# A nanobody against the C-terminal face of shikimate kinase

The surface this nanobody covers lies near the C terminus of shikimate kinase from Bacillota. It takes in the end of one helix, a short loop, a β-strand and the long final helix, where nonpolar side chains sit among glutamates and lysines.

Target sequence: MNKNIVLIGMPGCGKSTLSKIMAKRLNKPVIDMDDYIESHEEKTIKEMFDISEAFFRDVESKYSILLGELNSHIIATGGGIVKRKENITNLKKNSVIVFINRPVDDIVGDIDVRTRPLLSKGVEAVYSLYNERIHLYKGYCDIEINNVGEIQKVADLIIEKVQLYKVENNQ

Starting nanobody: EVQLVESGGGLVQPGRSLTLSCAASGSTISLKGMGWYRQAPGKQRELVAAIARGDTLYADSVKGRFTISRDNAKNSIYLQMNSLRPEDTALYYCARLSLKDLSRDYWGQGTQVTVSS

All structures and binding outcomes here are computed predictions, with no experimental measurement behind them. Residues are numbered sequentially along each chain, not by an antibody scheme. Each variant is built on the running best, initially the starting nanobody, and compared with it.

## The CDR loops along the final helix

The first variant changes serine 98 to glycine in CDR3, where the serine makes a backbone hydrogen bond to the target's Lys161. With this mutation, predicted binding stays put, and the serine is kept. Glycine makes the same bond, which probably explains why the side chain is dispensable.

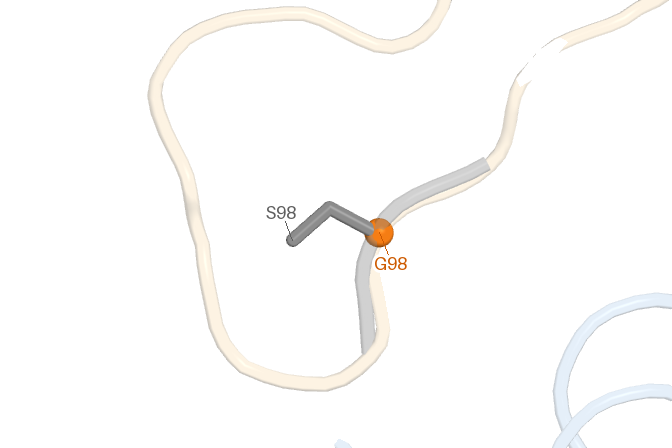
Serine 98 to glycine, with the old side chain in gray and the new residue in orange; target residues, blue in these close-ups, are too distant to appear here. Dashes in these pictures mark polar contacts in a single prediction; some don't hold up in repeat predictions, and the text doesn't count them.

In CDR2, aspartate 55 to arginine replaces a residue that hydrogen-bonds to the target's Asn170. Against the running best, the variant is predicted to be stronger, and Arg55 is carried forward. The arginine lies against the target's Val167 and Asn170 and hydrogen-bonds to the Val167 backbone, while the binder's Leu97 gains contact with the target's Glu160. A helix end exposes backbone carbonyls, which likely suit a long, positive hydrogen-bond donor better than a short acid.

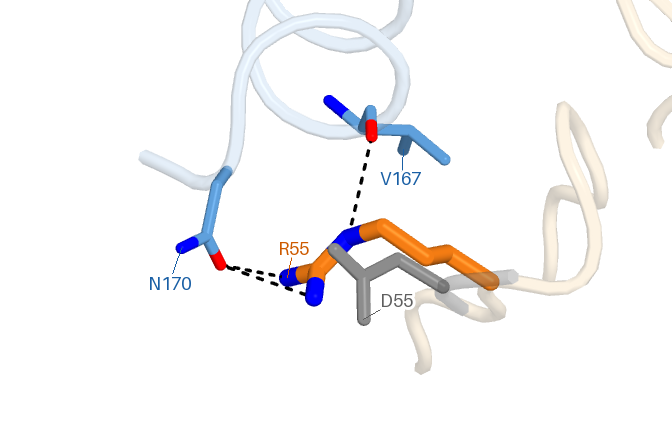
Aspartate 55 to arginine, beside the target's Val167 and Asn170.

Lysine 32 to tyrosine alters a CDR1 residue that touches the target's Glu168 in the starting model but has no consistent partner in the running best. Predicted affinity drops sharply, so Lys32 stays. The variant cannot be placed on the target reliably, which leaves no contacts to explain the loss.

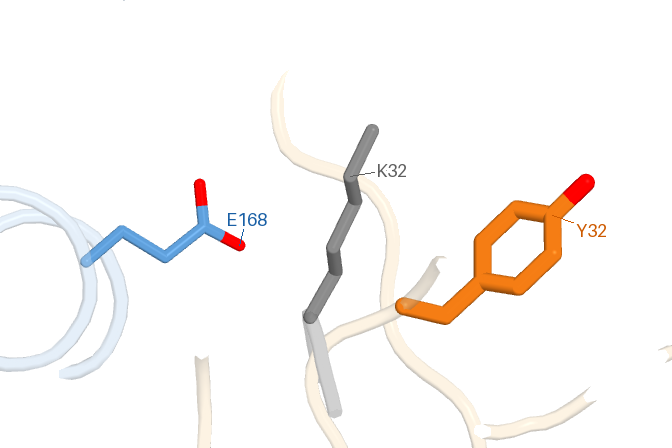
Lysine 32 to tyrosine, with the target's Glu168.

## The strand and the neighboring helix face

Leucine 102 to proline changes a CDR3 residue that rests on the target's strand at Glu144, Ile145 and Asn146. With this mutation, modelled binding goes up by a large margin, and Pro102 joins the running best. Proline touches Glu144 and Asn146 but not Ile145, and the binder's Leu97 and Trp107 lose contact with the target's Glu160. Added contact therefore cannot explain the gain. The proline ring restricts the backbone and may hold CDR3 in a shape that fits the strand.

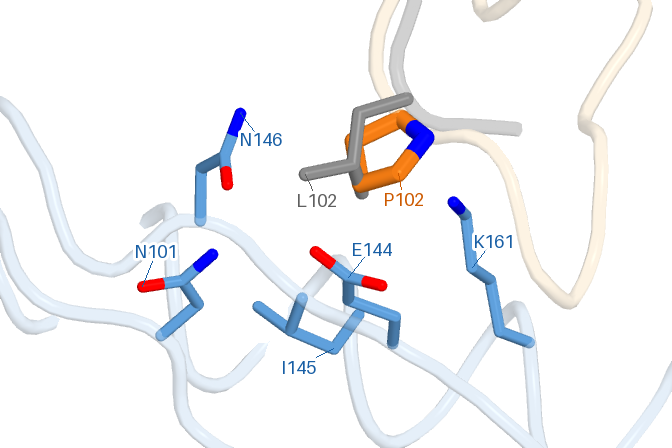
Leucine 102 to proline, with target residues including Glu144, Ile145, Asn146 and Lys161.

Serine 98 to asparagine returns to the position with a backbone bond to the target's Lys161. The variant is computed to be equivalent to the running best and is not retained. The bond persists, though the binder's Arg55 no longer rests against the target's Val167. As with glycine, the side chain at 98 seems to matter little.

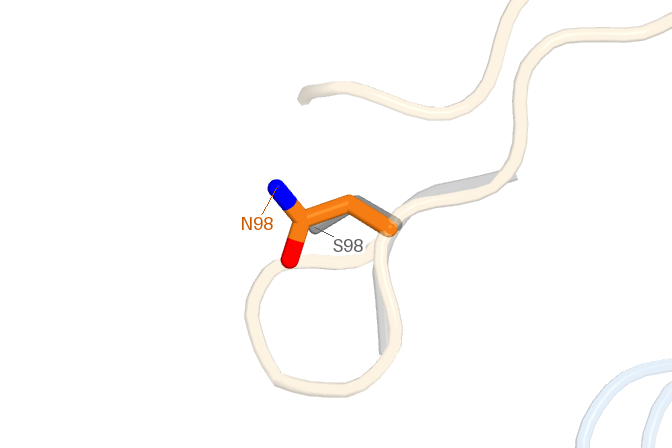
Serine 98 to asparagine, with no target residue near enough to show.

Arginine 53 to tyrosine replaces a CDR2 residue that only grazes the target's Glu168. Predicted affinity stays about the same, and Arg53 remains. The tyrosine settles against Glu168, while the binder's Arg55 loses its packing with the target's Val167. These changes may offset each other, or both may be minor.

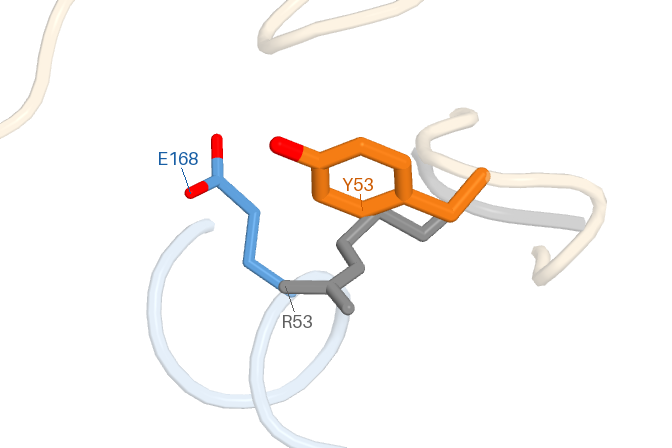
Arginine 53 to tyrosine, next to the target's Glu168.

The next variant combines leucine 99 to lysine with proline 102 to asparagine. Leu99 sits among the target's Ile143, Lys161, Leu164, Tyr165 and Glu168 and pairs its backbone with that of Glu144, while Pro102 touches Glu144 and Asn146. With both mutations, predicted binding falls steeply, and neither is kept.

Lys99 preserves the backbone bond but retains only Tyr165 of its other neighbors. Asn102 touches the target's Asn146 and Leu157 and bonds to the Asn146 backbone. Elsewhere, the binder's Lys100 loses its bonds to the target's Lys138 and Cys141, and Arg55 its packing with Val167, although Leu97 and Trp107 regain the target's Glu160. A charge in a largely nonpolar pocket and a looser loop are both plausible causes, and this variant cannot separate them.

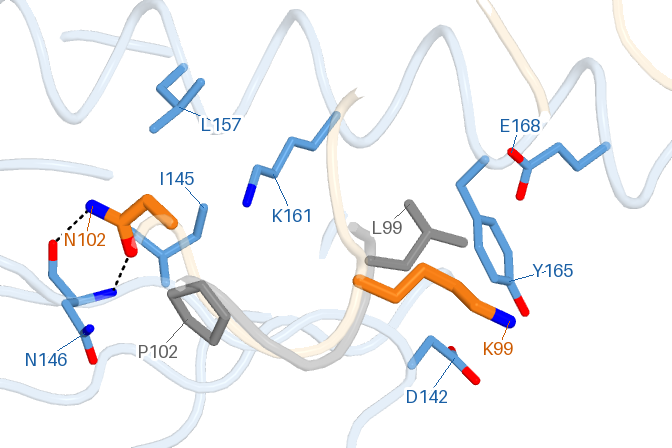
Leucine 99 to lysine and proline 102 to asparagine, with target residues including Asn146, Leu157, Lys161 and Tyr165.

## Around the target's Lys161, Leu164 and Glu168

Leucine 31 to aspartate and glycine 33 to leucine come together in CDR1. Leu31 has no lasting contact with the target, and Gly33 just brushes its Leu164 and Glu168. Against the running best, the pair is predicted to be stronger, and both mutations are carried forward.

Leu33 lies against Leu164 and Glu168, whereas Asp31 finds no regular partner. The binder's framework also shifts: Tyr37 gains a hydrogen bond to the target's Glu160, Arg45 loses its salt bridge to that residue, Leu47 trades the target's Gln163 for Glu160, and Gln44 moves from the target's Arg25 to Lys153. Leucine may fill space that glycine leaves empty, but neither mutation is tested alone, so the gain belongs to the pair.

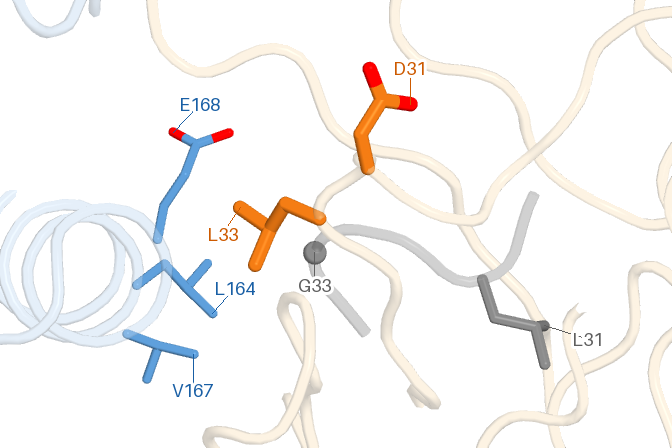
Leucine 31 to aspartate and glycine 33 to leucine, with the target's Leu164, Val167 and Glu168.

Aspartate 105 to serine removes a CDR3 acid that forms a salt bridge with the target's Lys161 in the starting model but now hardly reaches it. Predicted affinity is essentially unchanged, and Asp105 stays. Serine makes no persistent contact, suggesting that the remaining charge interaction is worth little.

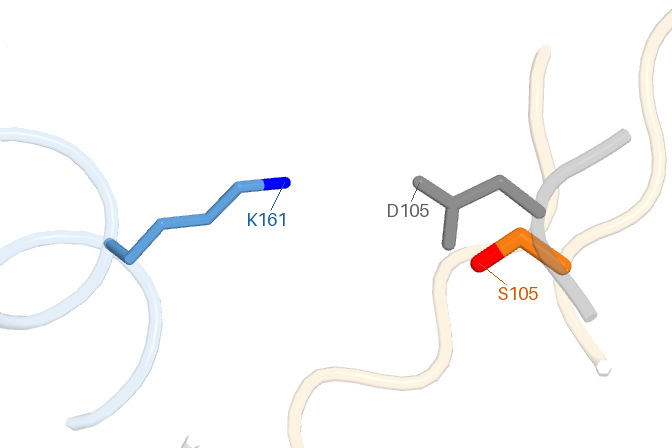
Aspartate 105 to serine, near the target's Lys161.

Leucine 33 to isoleucine reshapes the side chain lying on the target's Leu164 and Glu168. With this mutation, computed binding goes down, so Leu33 is retained. Isoleucine touches the same residues. The binder's Gln44, Leu47 and Ala52 lose contact with the target's Lys153, Leu164 and Val167, respectively, while its Ser98, Leu99 and Lys100 gain contacts with Lys161, Ile143 and Cys141. Branching closer to the backbone may make the nanobody sit less well along the helix.

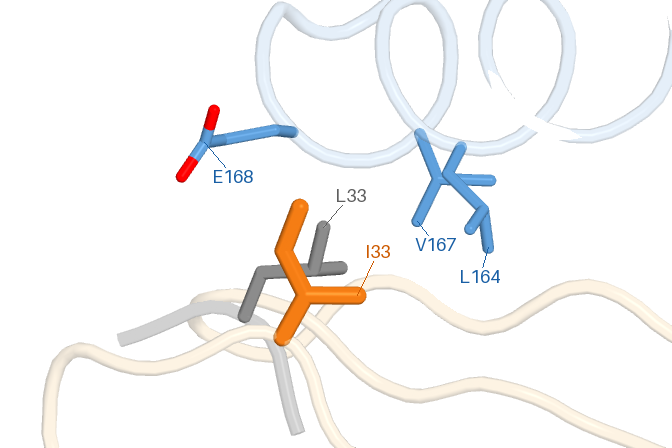
Leucine 33 to isoleucine, with the target's Leu164, Val167 and Glu168.

## The loop before the strand and the rim of the site

Lysine 100 to glutamine changes the CDR3 residue that hydrogen-bonds to the target's backbone at Lys138, Gly139 and Cys141. The variant is modelled as equivalent to the running best, and Lys100 stays. Glutamine keeps the bonds to Lys138 and Cys141 and also leans on Cys141. Donating hydrogen bonds appears to matter more here than carrying a charge.

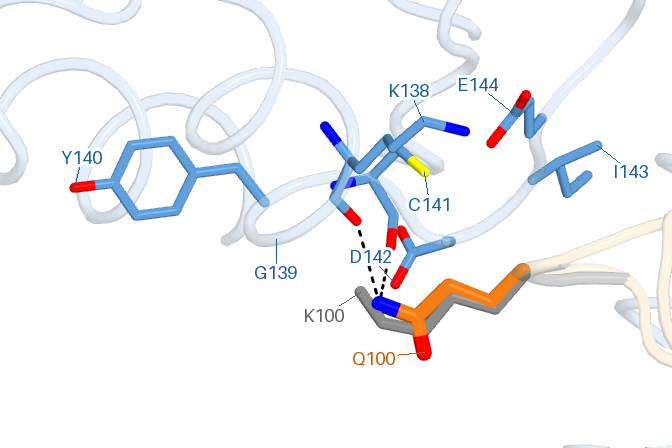
Lysine 100 to glutamine, beside the target's segment from Lys138 to Glu144.

Serine 30 to glycine affects a CDR1 residue with no stable hold on the target. Predicted affinity stays the same, and the mutation is set aside. Glycine has no such contact either, consistent with a position outside the interface.

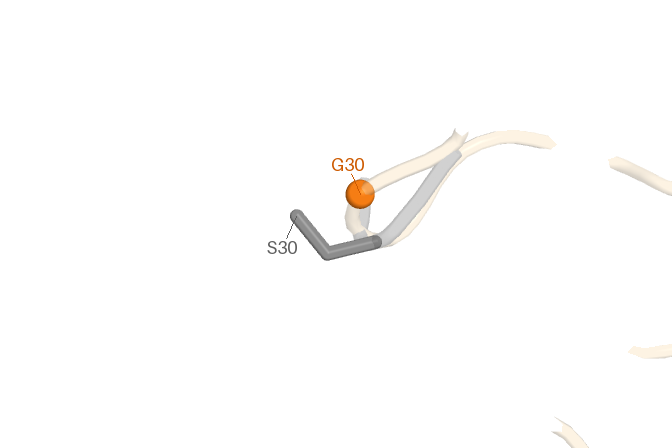
Serine 30 to glycine, with no target residue within drawing distance.

Alanine 52 to serine adds a hydroxyl to a CDR2 side chain that touches the target's Val167 and Glu168. With this mutation, expected binding holds level, and Ala52 is kept. Serine touches both residues, and its hydroxyl seems to be accommodated without finding a hydrogen-bond partner on the target.

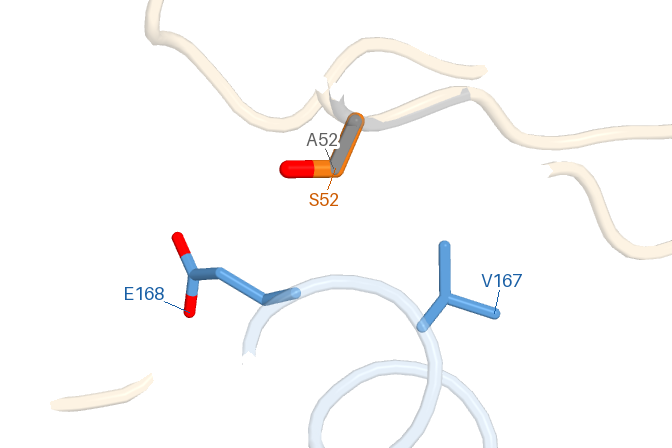
Alanine 52 to serine, against the target's Val167 and Glu168.

Alanine 52 to phenylalanine is paired with lysine 100 to arginine. The alanine contacts the target's Val167 and Glu168, and the lysine bonds to its backbone at Lys138, Gly139 and Cys141. Against the running best, predicted binding is equivalent, and neither mutation is adopted. Phe52 has the same partners as alanine, while Arg100 bonds to Gly139 and Cys141 and rests on the target's Asp142. Position 52 apparently has room for a ring and position 100 for another donor, though opposing effects could be cancelling.

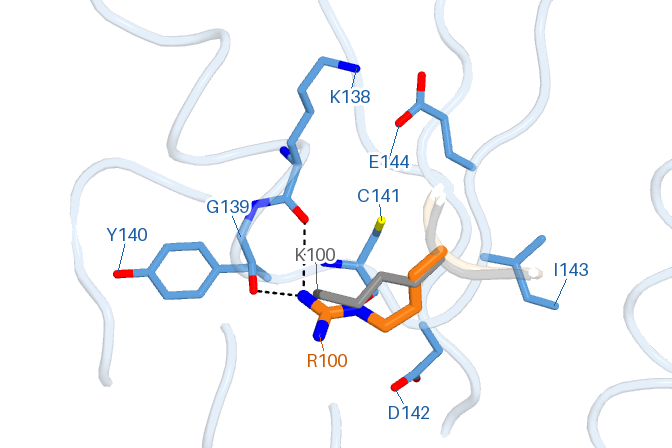
Lysine 100 to arginine, beside the target's segment from Lys138 to Glu144.

Isoleucine 51 to valine shortens a CDR2 residue in marginal contact with the target's Val167. Predicted affinity shows no real change, so Ile51 remains. Valine's contact is just as faint, and the missing carbon probably contributes little to the interface.

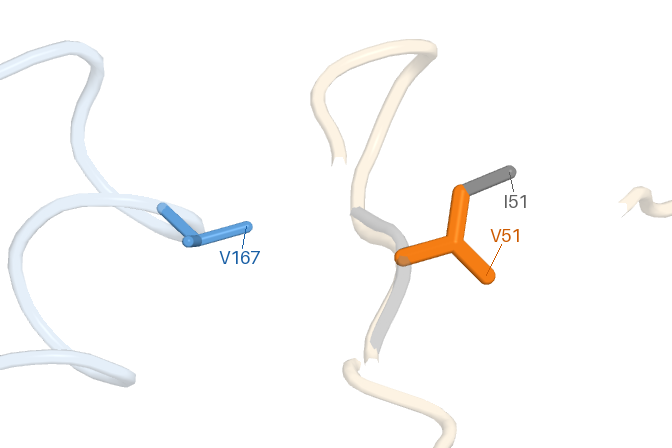
Isoleucine 51 to valine, near the target's Val167.

Isoleucine 29 to leucine changes a CDR1 residue that has no regular partner on the target. With this mutation, modelled binding stays put, and Ile29 is kept. Leucine does not engage the target either, so the conservative swap likely leaves the interface alone.

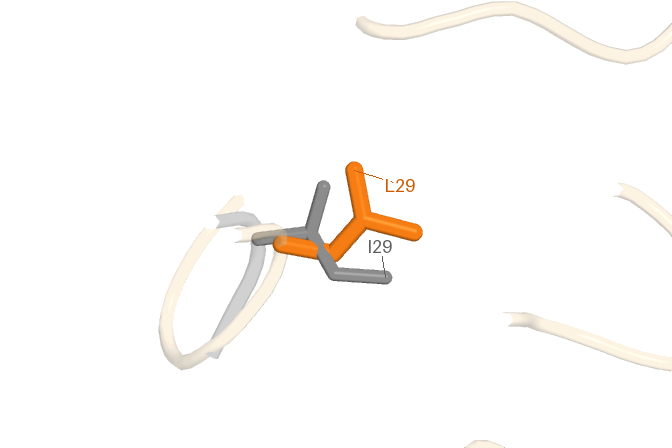
Isoleucine 29 to leucine, with no target residue close enough to appear.

Proline 102 to lysine replaces the CDR3 ring, which at this stage rests on the target's Glu144. Against the running best, the variant is predicted to be weaker, and Pro102 stays. The lysine only skims the target's Asn146 and forms no salt bridge with Glu144. The binder's Lys100 loses its bond to the target's Lys138, although it gains packing with Cys141, as Leu99 does with the target's Ile143. Every alternative tried at 102 is more flexible than proline and appears in a design predicted to be weaker, which fits a role in shaping the loop.

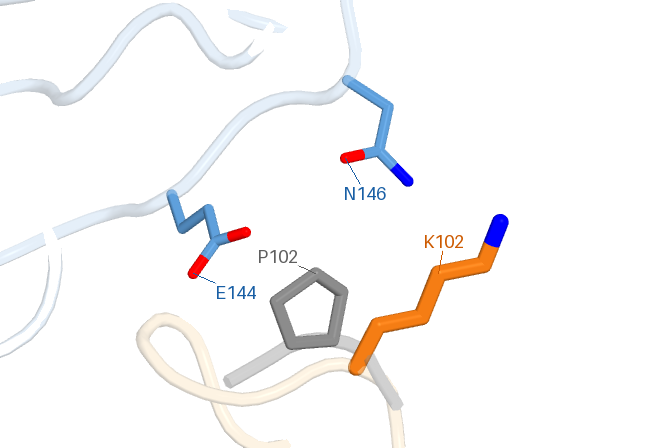
Proline 102 to lysine, with the target's Glu144 and Asn146.

## The whole interface

The best design overall carries leucine 31 to aspartate, glycine 33 to leucine, aspartate 55 to arginine and leucine 102 to proline. Its predicted binding is far better than that of the starting nanobody, and its interface is modelled with confidence.

Final nanobody: EVQLVESGGGLVQPGRSLTLSCAASGSTISDKLMGWYRQAPGKQRELVAAIARGRTLYADSVKGRFTISRDNAKNSIYLQMNSLRPEDTALYYCARLSLKDPSRDYWGQGTQVTVSS

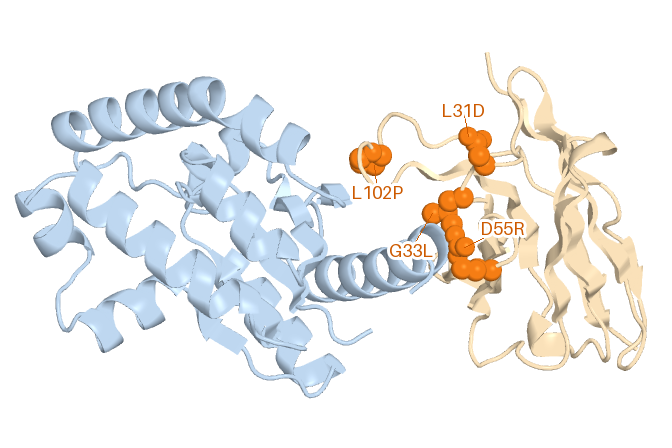
The final complex, with the target in pale blue, the binder in pale orange and the side chains that differ from the start as orange spheres.

At the target's strand, the predictions favor a CDR3 that pairs backbone to backbone with Glu144. The binder's Leu99 makes that bond and sets a nonpolar side chain among the target's Lys161, Leu164 and Tyr165. Proline is the preferred residue at binder position 102. Position 100 appears to suit a long hydrogen-bond donor, whether lysine, glutamine or arginine, directed at the target's backbone from Lys138 to Cys141. The binder's Asp101 sits near the like charge of the target's Glu144, a possible liability that no variant tests.

Along the final helix, the predictions favor leucine over isoleucine at binder position 33, against the target's Leu164 and Glu168, in a design that also carries Asp31. They favor arginine at 55, where it bonds to the target's backbone at Val167 and Glu168. The binder's Tyr37, Gln44, Leu47, Ala52 and Leu57 cover the rest of this helix.

The changes to avoid, on these predictions, are tyrosine at binder position 32, isoleucine at 33, lysine at 102, and lysine at 99 combined with asparagine at 102. The substitutions tried at 29, 30, 51, 52, 53, 98 and 105 make little difference to predicted binding.